# Nanobody variants against a candidate ThiS protein from Burkholderiales

Target sequence: MIAITLNHERVPLEDGATLASLIASLPEAPAALATAVNGDFVPRARRPEVVLRDGDAVMTFEPITGG

Starting nanobody, numbered sequentially along the chain: QVQLVESGGGLVQPGGSLRLSCAASGSTSSVFYRGWYRQAPGKQRELVAHILSNGNILYADSVKGRFTISRDNAKNTVYLQMNSLKPEDTAVYYCNEFKYSFGTSDNYGGSGYTSWGQGTQVTVSS

Predicted structure:
Amino acid sequence: MIAITLNHERVPLEDGATLASLIASLPEAPAALATAVNGDFVPRARRPEVVLRDGDAVMTFEPITGG
Amino acid sequence: QVQLVESGGGLVQPGGSLRLSCAASGSTSSVFYRGWYRQAPGKQRELVAHILSNGNILYADSVKGRFTISRDNAKNTVYLQMNSLKPEDTAVYYCNEFKYSFGTSDNYGGSGYTSWGQGTQVTVSS
Repeated sequence: MIAITLNHERVPLEDGATLASLIASLPEAPAALATAVNGDFVPRARRPEVVLRDGDAVMTFEPITGG
Repeated sequence: QVQLVESGGGLVQPGGSLRLSCAASGSTSSVFYRGWYRQAPGKQRELVAHILSNGNILYADSVKGRFTISRDNAKNTVYLQMNSLKPEDTAVYYCNEFKYSFGTSDNYGGSGYTSWGQGTQVTVSS
């Protein structure tokens, strides 16, 4: 079992939880949600590849087009 | 606000069983998970089990295979079936609820809210 922070709120998760599984479990999350882990942006398509670790900081924010 | 009422604690011999109940009243919107923590004397409060709104379940490693969390959505109640109890399971067991809300559509950060019951004592001793 691990604990991460989601927008500064501590959330316990199972070992092996991914960013994709975390976001999918949130109640009524906006569909176009942007995410970062430890300050590094993670595109939606890569979320299943990101395995969360104890102490990871997950942030969600407004999606921004372009760069 | 939500109110959480636990019941089912007590004294039991090693190897015995207990079933805890936690009835919730008030709004159920934005519930991320509900479940159980415990706190033994001189120790920090620790997670026992959660059930997420989508039905996924998380157990602490120390209780896997012995404890089963379940829910009755019609009664807004969460249960913890505790089997094969050991002296190290002795603690005050607290029901909790964690809501996570994005609020309006322009709040992509969201925020969390935790609610606690009063706790119920479980004592495992010969």

All structures were computed, and effects on binding were inferred from those models rather than measured.

## F102K

Under F102K, predicted affinity for the target fell sharply. In the starting design, F102 in CDR3 had rested against target L26, A29, P30 and L33, whereas the variant could not be placed reliably on the target. A charged lysine was probably a poor partner for this nonpolar patch. The starting design remained the baseline.

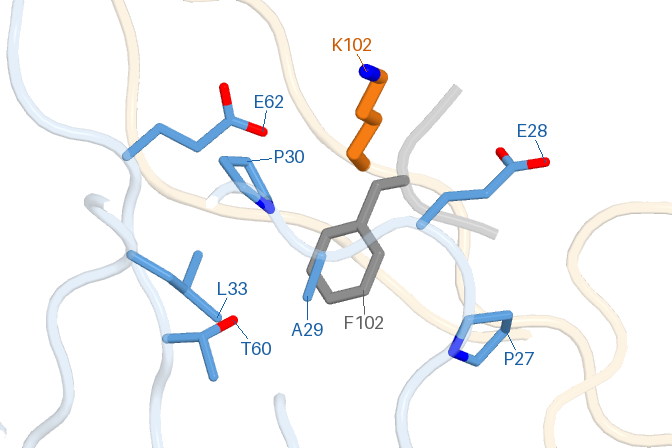
F102K near target L26's neighbours P27, E28, A29 and P30, along with L33, with the old side chain in gray, the new one in orange and target residues in blue. In every panel, a dashed line is a polar contact in that particular model; the text counts only contacts that most of the models share.

## S53N/F98R

With S53N/F98R, the modelled complex became more stable. In CDR3, F98 had only grazed target E9 and V11, but R98 formed a salt bridge with E9 and a hydrogen bond to the target backbone at R10. Position 53 in CDR2 stayed marginal, brushing target S25 and now P27. Binder L52 and N54 gained contact with target S25, and Y100 with target L26, while F32 and Y33 loosened from target P27 and P12, respectively.

The charge pairing was the likelier source of the gain, though neither substitution was tested alone. Both entered the baseline.

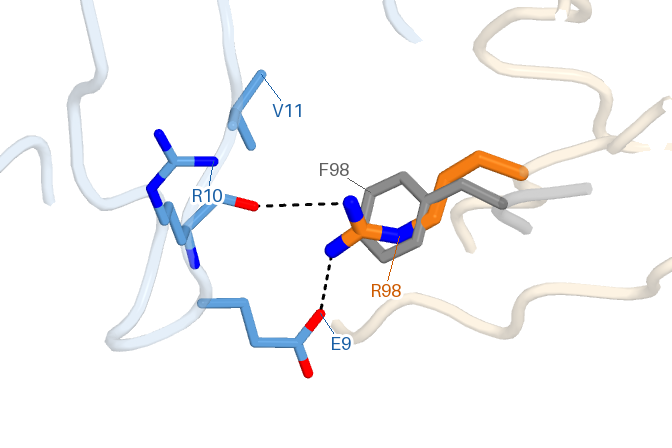
F98R beside target E9, R10 and V11.

## D106S

The prediction for D106S was improved binding. D106 in CDR3 had made only glancing contact with target E62, and serine hydrogen-bonded to it. Replacing a carboxylate with a hydroxyl plausibly turned charge repulsion into a favorable interaction. D106S was carried forward.

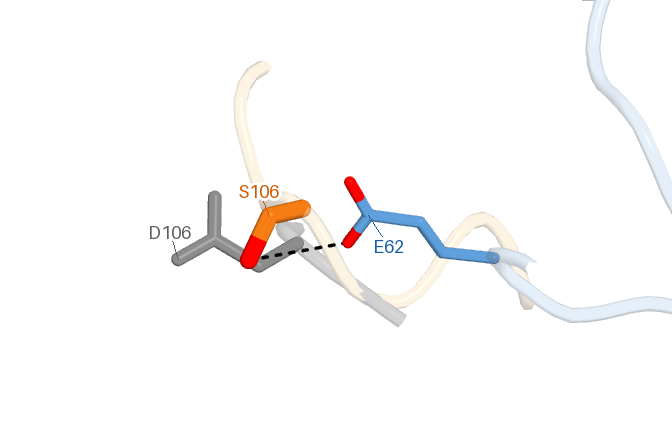
D106S beside target E62.

## F32W

Computed affinity went down under F32W. F32 in CDR1 had nestled against target V11, L22, S25 and L26. Tryptophan kept these, reached target L6 and P27, and hydrogen-bonded to S25. However, binder N56 and S106 lost their hydrogen bonds to target E14 and E62, and F102 left target E28. The larger ring may have gained locally while displacing the rest of the binder. F32 stayed.

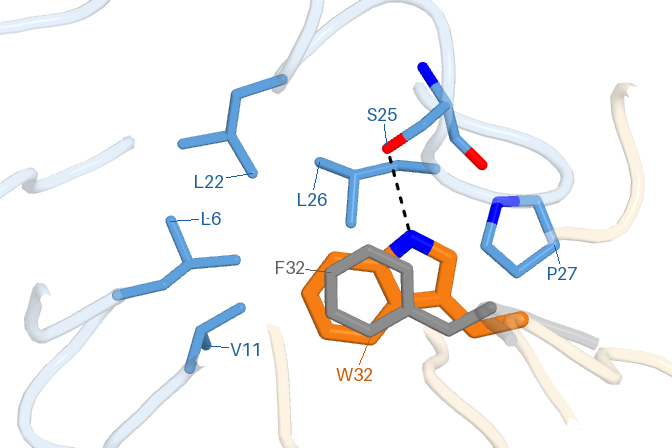
F32W among target L6, V11, L22, S25, L26 and P27.

## Y100I/F102I

The complex carrying Y100I/F102I was predicted to be much less stable. Y100 in CDR3 had covered target L6, L26 and P27 and hydrogen-bonded to target N7, while I100 kept only P27. I102 retained target E28 but gave up L26, A29, P30 and L33. Binder Y108 shifted from target F61 toward L26 and P27. The isoleucines apparently lacked the reach of the rings, although their separate effects were unresolved. The baseline stood.

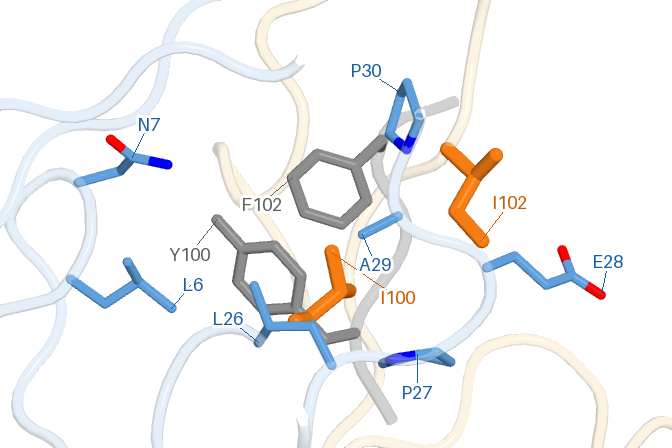
Y100I/F102I with target L6, N7, L26, P27, E28, A29 and P30.

## L58I

For L58I, the expected result was far poorer binding. L58 in CDR2 had lain against target M1, P12 and L13, and isoleucine traded P12 for E14. Binder F32 also lost target L22, F102 lost target E28, and the bond from S106 to target E62 disappeared. Since the two side chains are isomers, the result suggested that shape mattered here as well as hydrophobicity. Leucine was retained.

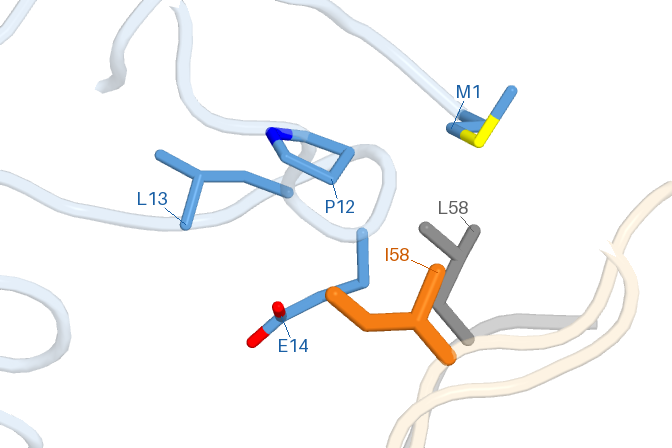
L58I against target M1, P12, L13 and E14.

## Y33I/F102K

Under Y33I/F102K, modelled affinity dropped steeply. Position 33 in CDR1 merely exchanged a faint contact with target P12 for one with V11. K102 formed a salt bridge with target E28 but abandoned the nonpolar patch, and binder R98, Y100 and N56 lost their polar links to target E9, N7 and E14. The new charge pair seemed unable to repay those losses, consistent with F102K alone. Neither substitution was kept.

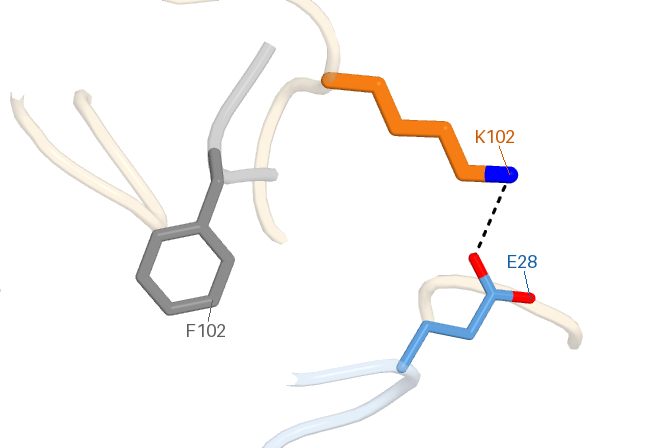
F102K beside target E28, with the old binder laid onto the new pose.

## F102N/S111D

With F102N/S111D, the computed complex was far less stable. No dependable binding arrangement emerged, so new contacts could not be read. Asparagine removed the ring that had covered target L26, A29, P30 and L33, and aspartate put a negative charge at a CDR3 position that had skimmed target E9. Either could have contributed, and the baseline was unchanged.

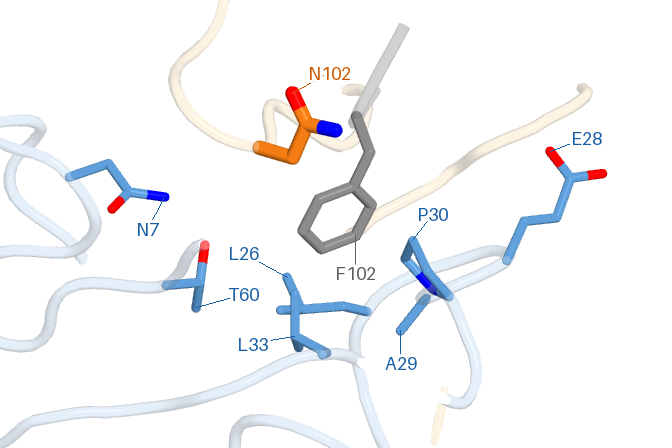
F102N near target L26, E28, A29, P30 and L33, with the variant laid onto the earlier design's pose.

## L58Y

The forecast for L58Y was much poorer binding. Tyrosine kept target M1 but lost P12 and L13, and binder S106 no longer bonded to target E62. Together with L58I, this suggested a site fitted to leucine that accepted neither earlier branching nor a bulky ring. L58 stayed.

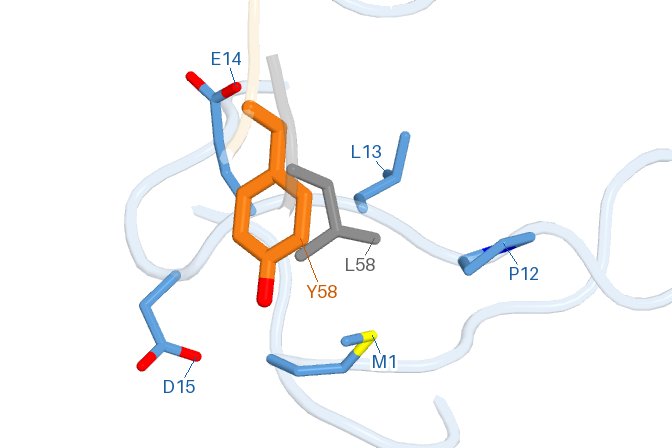
L58Y near target M1, P12, L13, E14 and D15.

## N56T/Y108F

Predicted affinity declined under N56T/Y108F. N56 in CDR2 had hydrogen-bonded to target E14, which the shorter threonine hardly reached. Y108 in CDR3 had contacted target P30, L33, F61, E62 and P63, with a backbone hydrogen bond to T60, whereas F108 met only target M59. Removing the hydroxyl may have repositioned the loop, but the cost could not be divided between the substitutions. Both were dropped.

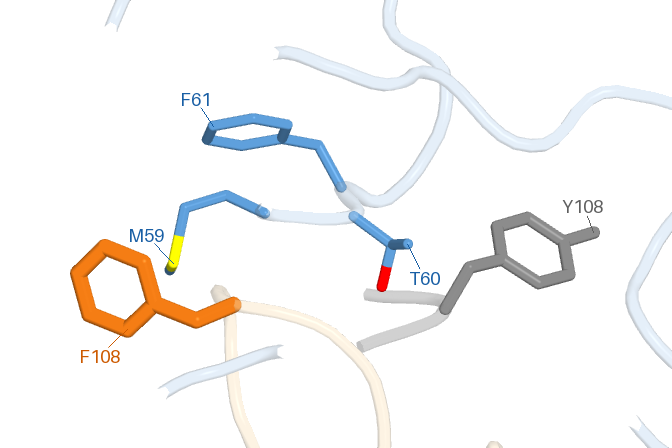
Y108F near target M59, T60 and F61, with the old binder laid onto the new pose.

## L52Y

Once the binder acquired L52Y, the modelled complex was more stable. L52 in CDR2 had leaned only on target S25. Tyrosine preserved that contact, added target L13 and hydrogen-bonded to the target backbone at P12, while binder F102 gained target T60. A long ring with a hydroxyl tip appeared well suited to spanning these parts of the surface. L52Y joined the baseline.

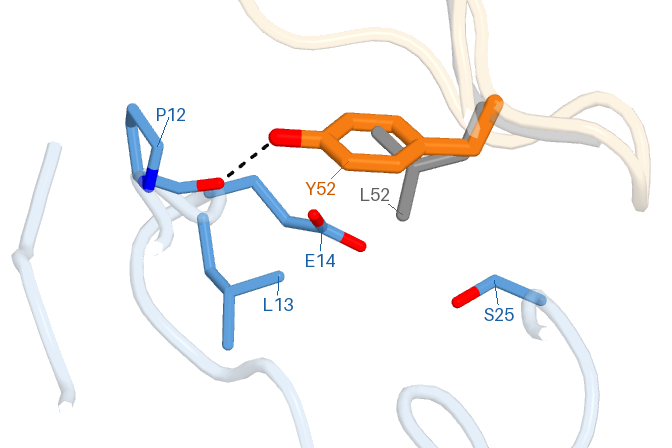
L52Y with target P12, L13, E14 and S25.

## S105T

S105T left predicted binding essentially unaffected. Neither serine nor threonine at this CDR3 position touched the target consistently, so the extra methyl group probably had little to act on. The baseline kept S105.

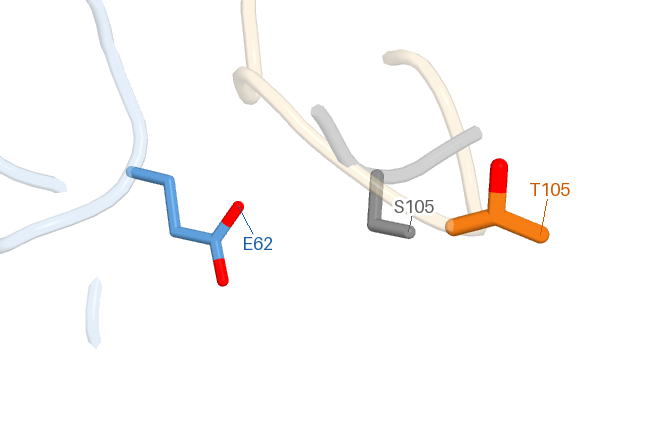
S105T with target E62.

## Y52I

Under Y52I, computed affinity fell a long way. Isoleucine lost the hydrogen bond to the target's P12 backbone and the contact with L13, and scarcely met S25. Nearby, binder N54 and N56 let go of target A24 and E14. This supported the inference that tyrosine's reach and hydroxyl helped seat CDR2. Y52 was retained.

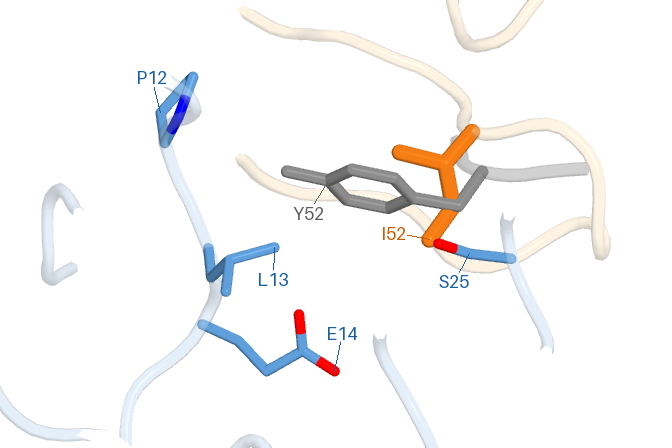
Y52I with target P12, L13, E14 and S25.

## V31L/F32L

With V31L/F32L, the complex was expected to be much less stable. Position 31 in CDR1 remained at the fringe of target P27, while L32 kept target L26 but lost V11, L22 and S25. Binder Y52, N54 and N56 lost target L13, A24 and E14, respectively, and new backbone bonds from G109 to target N7 and T60 apparently did not compensate. The pair was discarded.

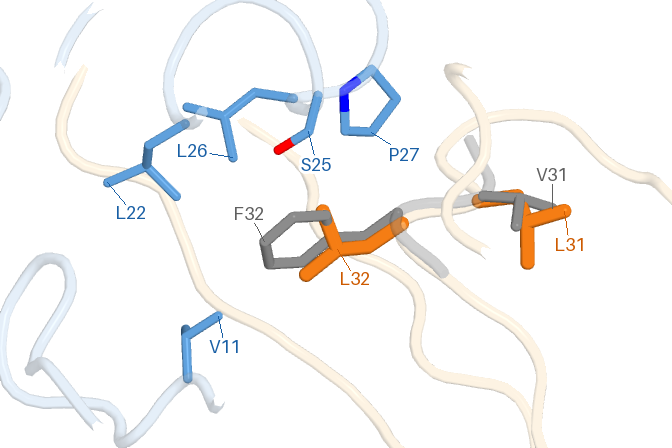
V31L/F32L near target V11, L22, S25, L26 and P27.

## F32L

For F32L alone, the prediction was poorer binding. Leucine contacted target S25, L26 and P27 but missed V11 and L22. Binder N56 lost its bond to target E14, and Y100 lost target L26. The milder decline implied that V31L had added to the previous loss. With tryptophan also disfavored, phenylalanine seemed the right size, and it stayed.

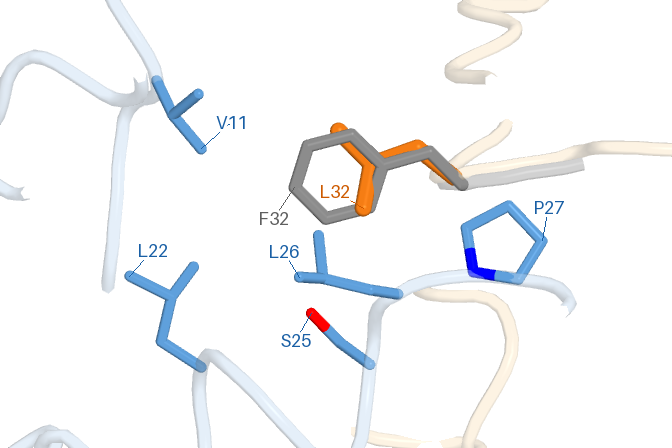
F32L among target V11, L22, S25, L26 and P27.

## F32L/F102N

Modelled affinity went down sharply under F32L/F102N, and the variant found no trustworthy position on the target. Both rings that had flanked target L26 were gone. Because F32L alone had cost less, the polar N102 probably deepened the loss. Neither substitution was adopted.

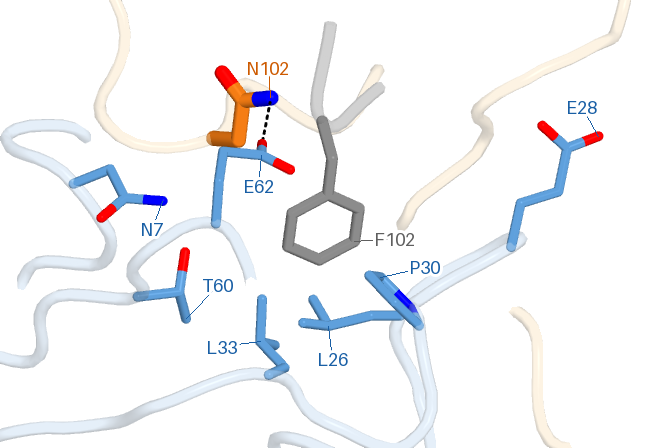
F102N near target L26, E28, P30, L33 and T60.

## Y52K/Y108V

The complex with Y52K/Y108V was predicted to be far less stable. K52 kept target S25 and formed a salt bridge with target E14, but lost L13 and the P12 backbone bond, while binder N56 lost its own bond to E14. V108 made no lasting contact where tyrosine had engaged target T60 and F61. Either substitution could have driven the decline, and the baseline stood.

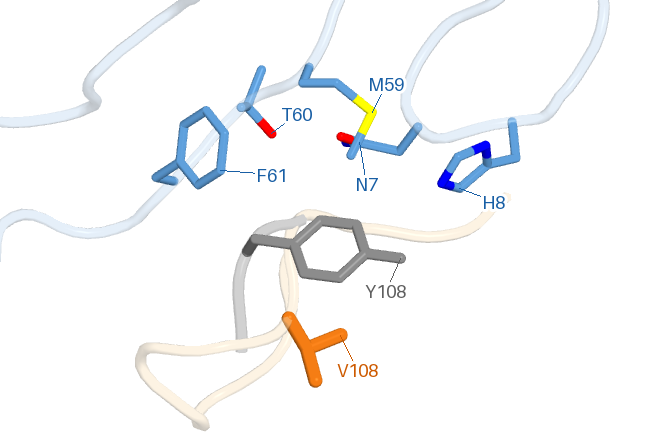
Y108V near target N7, H8, M59, T60 and F61.

## The overall best design

The best design combined L52Y, S53N, F98R and D106S. It was predicted to bind far better than the starting nanobody, and its interface was modelled with confidence.

Final sequence: QVQLVESGGGLVQPGGSLRLSCAASGSTSSVFYRGWYRQAPGKQRELVAHIYNNGNILYADSVKGRFTISRDNAKNTVYLQMNSLKPEDTAVYYCNERKYSFGTSSNYGGSGYTSWGQGTQVTVSS

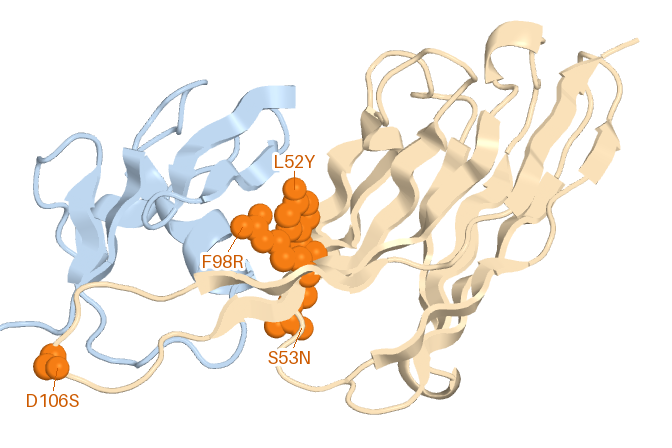
The final complex, with the target in pale blue, the binder in pale orange and side chains differing from the start as orange spheres.

## What the predictions favored for this target

The predictions favored aromatic coverage around target L26: binder F32 toward target V11 and L22, Y100 toward L6 and N7, and F102 across A29, P30 and L33. Near the target's N-terminus, they favored leucine at binder position 58 against M1, P12 and L13, and tyrosine at 52 to reach the P12 backbone. Framework L47 and CDR2 H50 also contacted target P12 but were never varied.

Beside the target's acidic residues, the models preferred serine over aspartate at binder position 106, near E62. Evidence from paired substitutions also supported R98 opposite target E9, N56 at target E14, and Y108 along target T60 and F61.

The changes to avoid were resizing binder F32, reshaping L58, shortening Y52, and making position 102 polar or charged. Variants that gained a salt bridge while giving up aromatic contact were predicted to bind much more weakly.